# Substitutions in a nanobody directed at a bacterial response regulatory domain

The surface covered by the nanobody was largely helical, with a strip of hydrophobic side chains flanked by glutamates and, beside it, a loop leading into another helix. It belonged to the target, a bacterial response regulatory domain-containing protein.

Target sequence: MSAPTILVTDDDEAIREVVQMTLEIIAGWSVLTAASGAEAVEVARAHQPDAVLMDMMMPGMNGLEATAALAADETTRHIPVVLLTAKAQVDDAPGVRGVIAKPFAARELPAQMAELLGWPAP

Starting nanobody: QLQLVESGGGLVQAGGSMRLSCAASGSISNDIMGWHRQAPGKQRELVAAILGEKTYYDDSVKGRFTISRDNTKNTVYLQMNSLKVEDTAVYYCARLIDYRGYTGLYWGQGTQVTVSS

Modelled complex:
Amino acid sequence: MSAPTILVTDDDEAIREVVQMTLEIIAGWSVLTAASGAEAVEVARAHQPDAVLMDMMMPGMNGLEATAALAADETTRHIPVVLLTAKAQVDDAPGVRGVIAKPFAARELPAQMAELLGWPAP
Amino acid sequence: QLQLVESGGGLVQAGGSMRLSCAASGSISNDIMGWHRQAPGKQRELVAAILGEKTYYDDSVKGRFTISRDNTKNTVYLQMNSLKVEDTAVYYCARLIDYRGYTGLYWGQGTQVTVSS
Repeated sequence: MSAPTILVTDDDEAIREVVQMTLEIIAGWSVLTAASGAEAVEVARAHQPDAVLMDMMMPGMNGLEATAALAADETTRHIPVVLLTAKAQVDDAPGVRGVIAKPFAARELPAQMAELLGWPAP
Repeated sequence: QLQLVESGGGLVQAGGSMRLSCAASGSISNDIMGWHRQAPGKQRELVAAILGEKTYYDDSVKGRFTISRDNTKNTVYLQMNSLKVEDTAVYYCARLIDYRGYTGLYWGQGTQVTVSS
């Protein structure tokens, strides 16, 4: 019925715009955006996205800290997080479903996310 | 190099129609092309996008706006029907190129659309 909603979090406006256009046109998903880890926590609580794509390196609250905050909150701990990071190492952090390396191929991003999230290929 | 030139904007009465064009300097056949708009004091928002046969429309414009392209002219169009005052904005053409791991997002200079009541 309705497309899943992805919260895209990155302090780089250009990356947010690229990812939004890509997910919406290729996957048909709905996209919400956040420019910081703190904003991502607030938006996730308020809007209950089906998943979060979370940049690792952000000023203030970084992606791991934001993921930990989501995992600690009973209202958001069910929301899977996919990290977007230049560091391709996989850490066993609570709430992290997977990692996508930067630089990423924009057209492959929806399929990579779907695979990590266990969703139908878009 | 990668130039995008919007045209077709102007003043139109509510309920009217207008067609925007975006001419690109190179082939767009494999690119994600889009239209964004920015009203005064608001964030720029994605209005419509096209890739191949796939299209996307923001809920605020569904049924009223149509995005299309002509690959032989490397031009993207936005047909805007049943215009409302709230559609008033600067409209920007966007081109997303994704080639062999390189991703680039390019913008035109924008064209003003003003809808008067």

All structures were modelled, and every effect on binding was a computed judgement of the predicted interface, not a measurement. Residues are numbered sequentially along each chain, without an antibody numbering scheme.

Initially, the binder's CDR1 and CDR2 covered target I25 and I26, its framework met target E17 and M21, and CDR3 reached target V18, A106 and R107. Each candidate was made from, and compared with, the best design so far, called the template. Substitutions were carried forward only where stated.

## G to D at position 101

Binder G101, in CDR3, had no steady target contact. Aspartate left predicted stability essentially unchanged. It only grazed target P103, probably too lightly to matter.

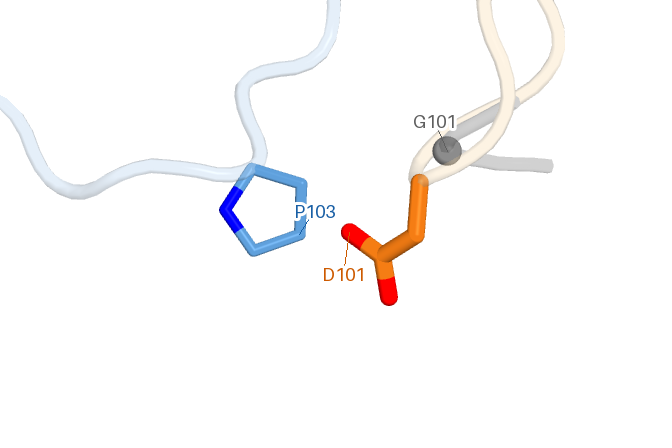
G to D at position 101 near target P103, with the old residue in gray, the new in orange and the target in blue. Dashes in these pictures mark polar contacts in a single prediction; the discussion ignores those that don't recur across predictions.

## N to Q at position 30 and L to N at position 96

Binder N30 made a backbone hydrogen bond to target R107, and binder L96 rested against target V18. The pair was predicted to destabilize the complex. Both contacts persisted, but packing around target M21 was rearranged. A polar asparagine may have suited this hydrophobic patch poorly, although its effect was not isolated.

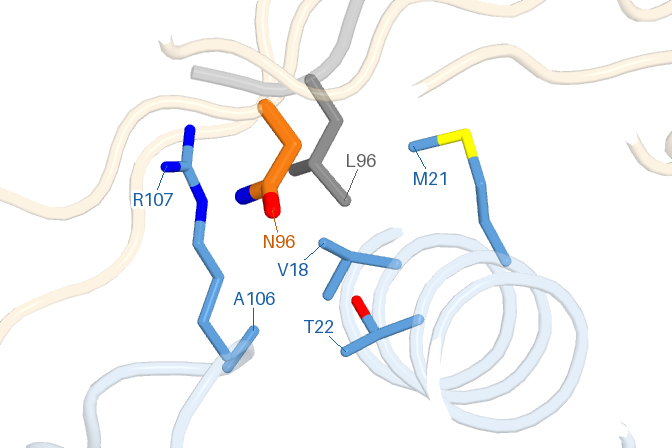
L to N at position 96, with target V18, M21, T22, A106 and R107.

## T to F at position 55 and A to M at position 94

Binder T55 brushed target I25, while binder A94 lay against target M21. The modelled complex was less stable with these substitutions. F55 found no steady partner and M94 still met target M21, but the salt bridge from binder R44 to target E17 and the hydrogen bond from binder Y56 to target E24 disappeared. The added bulk may have shifted the binder.

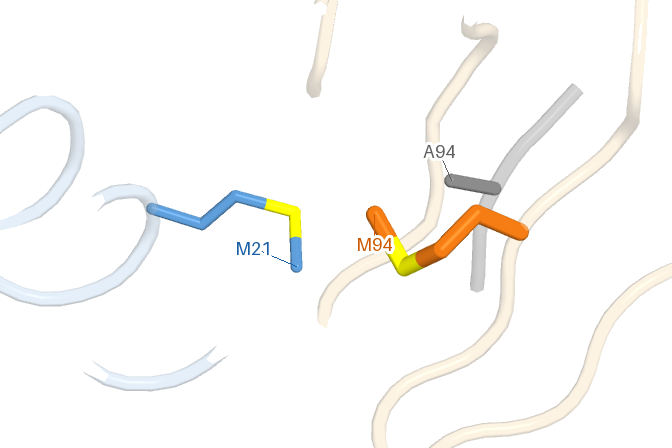
A to M at position 94, beside target M21.

## N to D at position 30, M to V at position 33 and T to Y at position 103

In the template, N30 bonded through its backbone to target R107, M33 skimmed target M21, and T103 contacted target V18. Predicted stability stayed about level. The new residues preserved these contacts and Y103 also reached target F104, a gain perhaps offset by binder A94 parting from target M21.

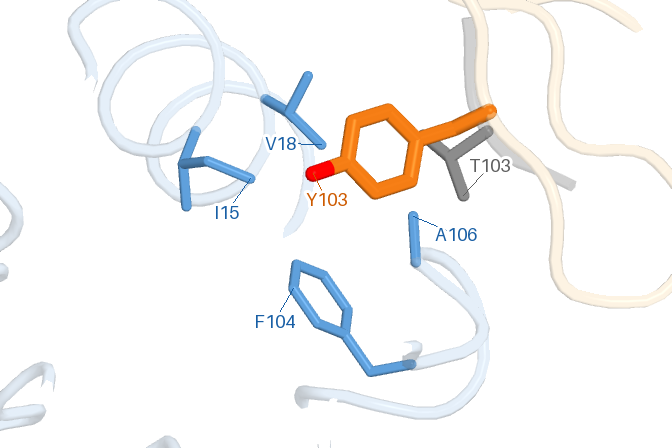
T to Y at position 103, with target I15, V18, F104 and A106.

## D to Y at position 31

Binder D31, in CDR1, made only glancing contact with target R107. Tyrosine was predicted neither to stabilize nor to destabilize the complex. Its contact was equally faint, suggesting a peripheral position despite some repacking nearby.

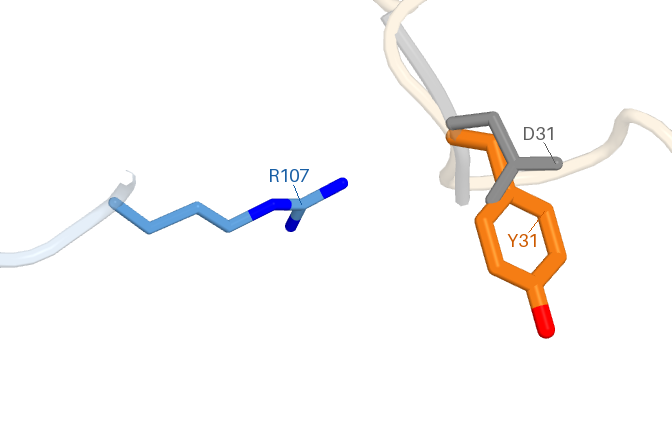
D to Y at position 31, near target R107.

## K to G at position 54, L to F at position 96 and D to P at position 98

Binder K54 lay on target I25 and hydrogen-bonded to the backbone of target I26, while binder L96 met target V18. Binder D98 packed against target A106 and R107 and bonded to their backbone. A large destabilization was predicted. The candidate could not be placed reliably, so contacts offered no explanation, though glycine and proline could both have altered loop shape.

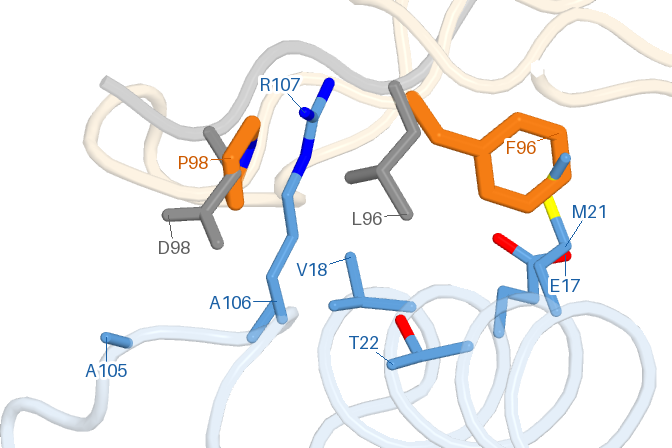
D to P at position 98 and L to F at position 96, overlaid on the template's pose, with target V18, M21, A106 and R107.

## K to Q at position 54 and D to L at position 98

Both original residues bonded to the target backbone, K54 at target I26 and D98 at target A106 and R107. The computed effect on stability was negligible. Q54 kept only the packing against target I25, and L98 made faint contacts. New packing of binder Y102 against target I15, P103 and F104 may have compensated for the lost bonds.

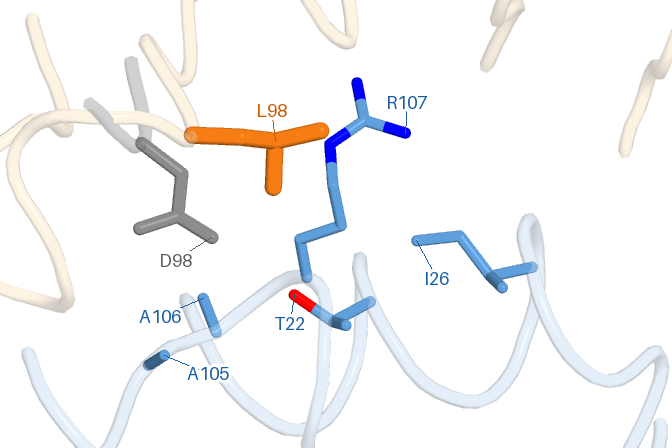
D to L at position 98, with target T22, I26, A105, A106 and R107.

## D to V at position 98

Here binder D98, the partner of target A106 and R107, was replaced alone. Valine was predicted to destabilize the complex, and no dependable binding geometry emerged. Since leucine had been tolerated in the preceding pair, lost hydrogen bonds seemed an incomplete explanation. Valine's branching next to the backbone may also have strained CDR3.

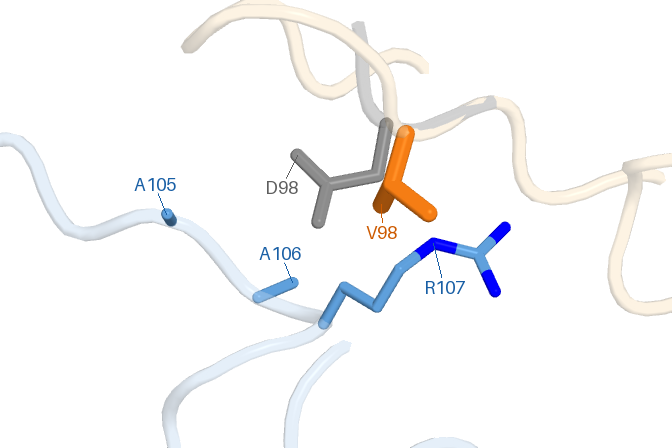
D to V at position 98, with target A105, A106 and R107.

## A to D at position 49, L to W at position 51 and K to R at position 54

In the binder's CDR2, A49 and K54 contacted target I25, and L51 contacted target I26. Predicted stability fell sharply, leaving the binder's placement uncertain. A carboxylate or a bulky indole might fit badly against these isoleucines, but the effects could not be separated.

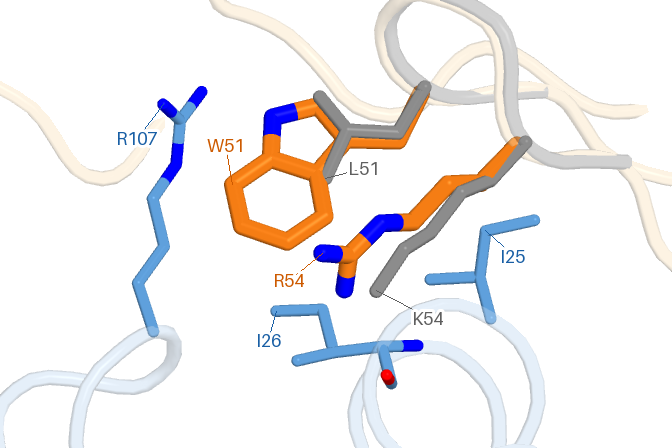
K to R at position 54 and L to W at position 51, overlaid on the template's pose, with target I25, I26 and R107.

## Y to H at position 56

Binder Y56, in CDR2, hydrogen-bonded to target E24 and leaned on target E24 and I25. Histidine was predicted to stabilize the complex, and this candidate became the template. H56 retained both interactions with target E24, although it and binder A49 no longer packed against target I25. The smaller ring may have fitted more easily, but the contacts alone did not explain the gain.

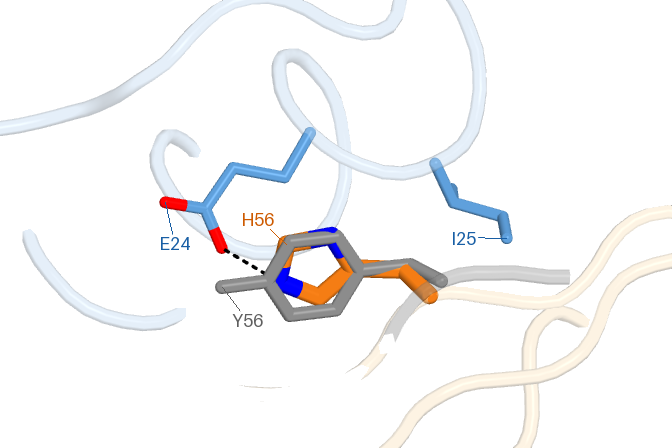
Y to H at position 56, with target E24 and I25.

## K to R at position 54

Binder K54 ran along target I25 to bond with the backbone of target I26. Arginine made no appreciable difference to predicted stability. It reproduced both interactions, as might be expected of another long, positively charged side chain.

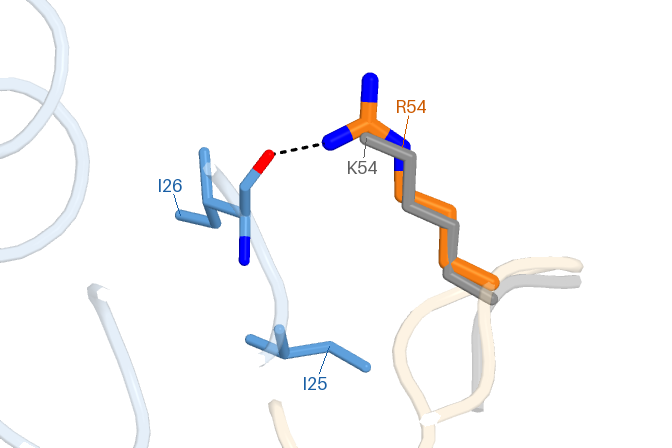
K to R at position 54, with target I25 and I26.

## S to E at position 29

Binder S29, in CDR1, lacked a consistent target partner. The substitution was computed to be neutral. Glutamate likewise engaged nothing, presumably leaving its charge in solvent.

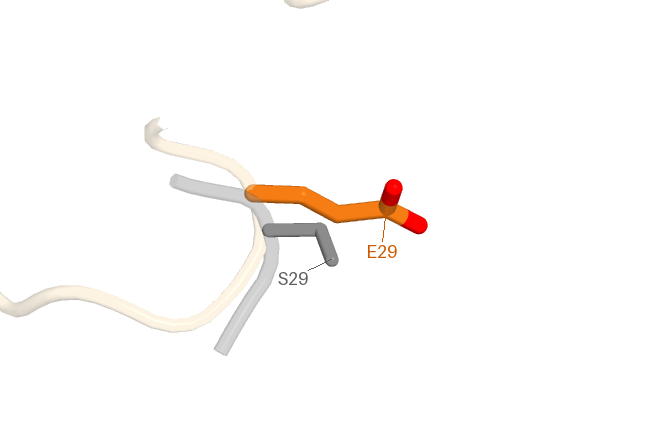
S to E at position 29, with no target residue close enough to be drawn.

## I to T at position 32 and D to N at position 98

Binder I32 sat against target I25, and binder D98 bonded to the backbone of target A106 and R107. Together the substitutions were predicted to destabilize the complex greatly. No trustworthy pose remained. Reduced hydrophobicity at position 32 and lost charge at position 98 were both possible causes.

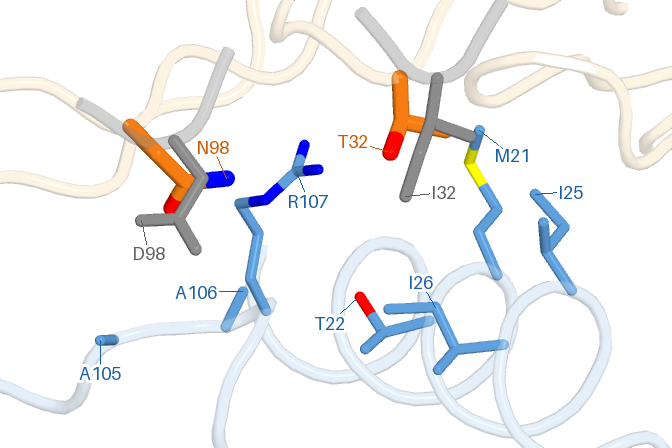
D to N at position 98 and I to T at position 32, with target M21, I25, I26, A106 and R107.

## I to L at position 32 and K to H at position 54

Binder I32 and K54 shared target I25, with the lysine also bonding to target I26. This candidate was predicted to be far less stable in complex, and its position was unresolved. Leucine preserves hydrophobicity, so shape at position 32 or reach at position 54 may have mattered.

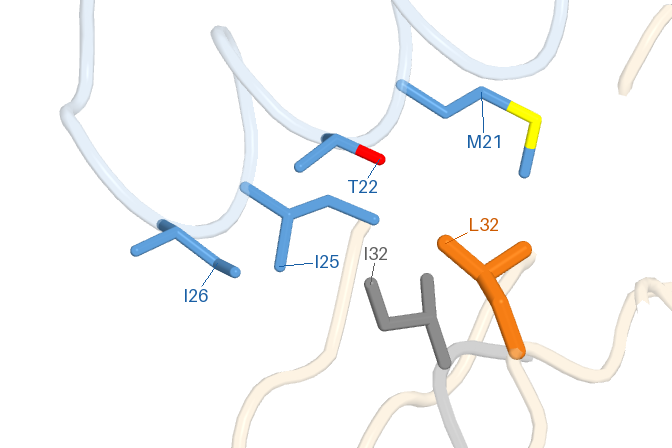
I to L at position 32, with target M21, T22, I25 and I26.

## L to Y at position 51 and T to P at position 103

Binder L51 touched target I26, and in this template T103 hydrogen-bonded to the backbone of target F104. Stabilization was predicted, and both substitutions joined H56 in the template. Y51 spanned target I25 and I26, while the proline exchanged the bond for packing against target V18, F104 and A106. Broader nonpolar contact at either site plausibly helped.

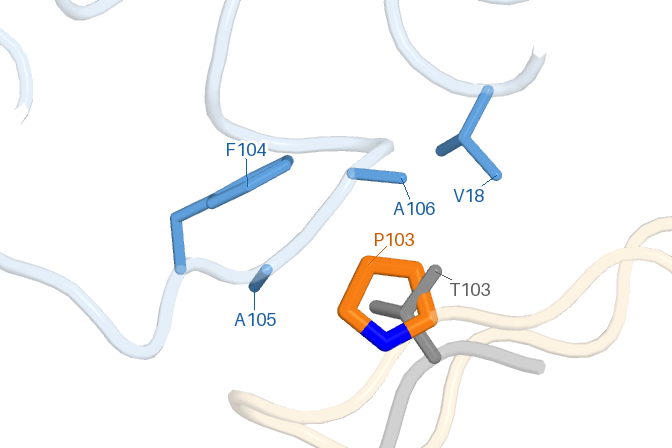
T to P at position 103, with target V18, F104, A105 and A106.

## S to E at position 29, H to A at position 56 and D to E at position 98

Binder S29 had no steady contact, H56 bonded to target E24, and D98 engaged target A105 to R107 through packing and hydrogen bonds. The combination was predicted to stabilize the complex, and all three were carried forward. E29 remained free, A56 packed against target E24 and I25, and E98 merely brushed target A105. With hydrogen bonds lost, the contacts did not readily explain the improvement.

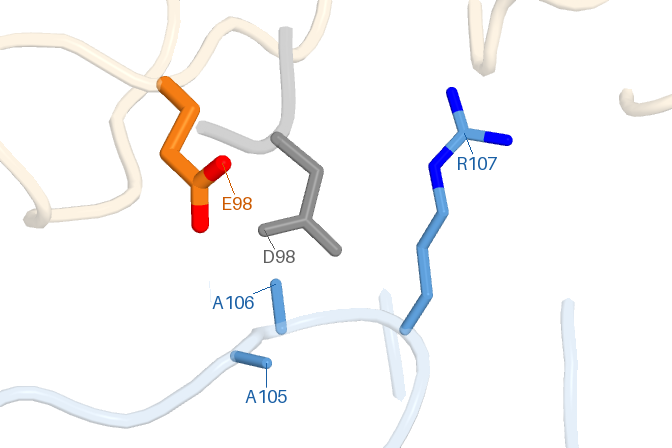
D to E at position 98, with target A105, A106 and R107.

## P to E at position 103

Binder P103 nestled against target F104 and A106. Glutamate lowered the predicted stability. It contacted target A105 and A106 and bonded to the latter's backbone, but left target F104, while binder L96 lost target A106. The new bond apparently could not replace nonpolar packing.

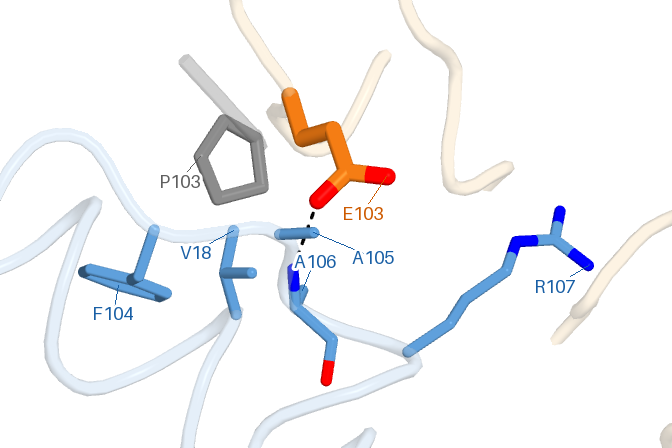
P to E at position 103, with target V18 and F104 to R107.

## N to I at position 30, Y to F at position 102 and G to E at position 104

Binder N30 made its backbone bond to target R107, Y102 lay on target P103, and G104 grazed target V18. The prediction was a severe destabilization. I30 and F102 preserved their contacts, but E104 had no steady partner, and binder I32 and L105 lost target M21. Replacing glycine may have distorted CDR3, though this was not tested alone.

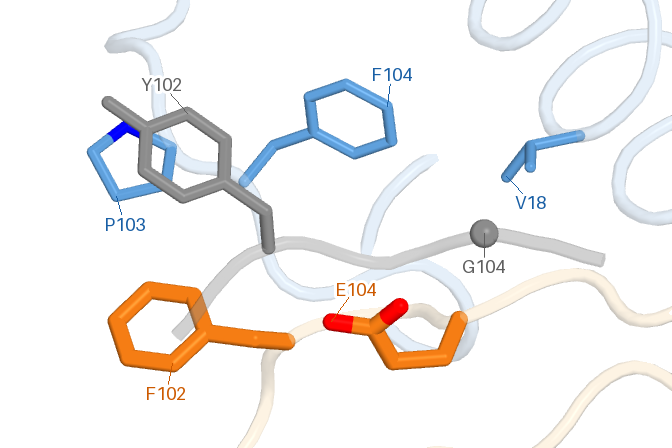
Y to F at position 102 and G to E at position 104, with target V18, P103 and F104.

## The resulting design and the preferences of the target

The best design combined S to E at position 29, L to Y at position 51, Y to A at position 56, D to E at position 98 and T to P at position 103. Its interface was modelled with confidence, and its complex was predicted to be far more stable than the starting one.

Final nanobody: QLQLVESGGGLVQAGGSMRLSCAASGSIENDIMGWHRQAPGKQRELVAAIYGEKTAYDDSVKGRFTISRDNTKNTVYLQMNSLKVEDTAVYYCARLIEYRGYPGLYWGQGTQVTVSS

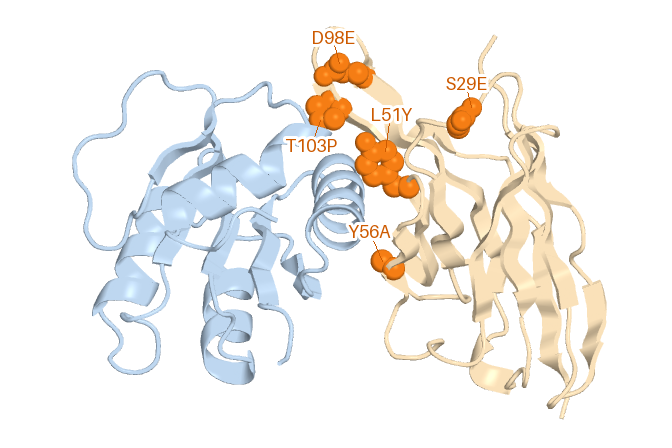
The final complex, with the target in pale blue, the binder in pale orange and side chains differing from the start as orange spheres.

The predictions favored broad nonpolar coverage. Binder I32, L46, A49 and Y51 covered the patch formed by target M21, I25 and I26. Binder L96 and L105 met target V18, while binder Y102 and P103 lay along target P103, F104 and A106. Polar contacts bordered this core, linking binder R44 to target E17, binder N30 and Y51 to target R107, and lysine or arginine at position 54 to the backbone of target I26.

Residues smaller than tyrosine were favored at position 56, and the best designs were acidic at position 98, although leucine was tolerated in one pairing. Positions 29, 31 and 101 accepted the substitutions tried. The predictions argued directly against valine at position 98 and glutamate at position 103. Less certainly, because these came only in combinations, they argued against replacing binder I32 or L96, adding bulk at positions 55 and 94, and placing acids at positions 49 and 104.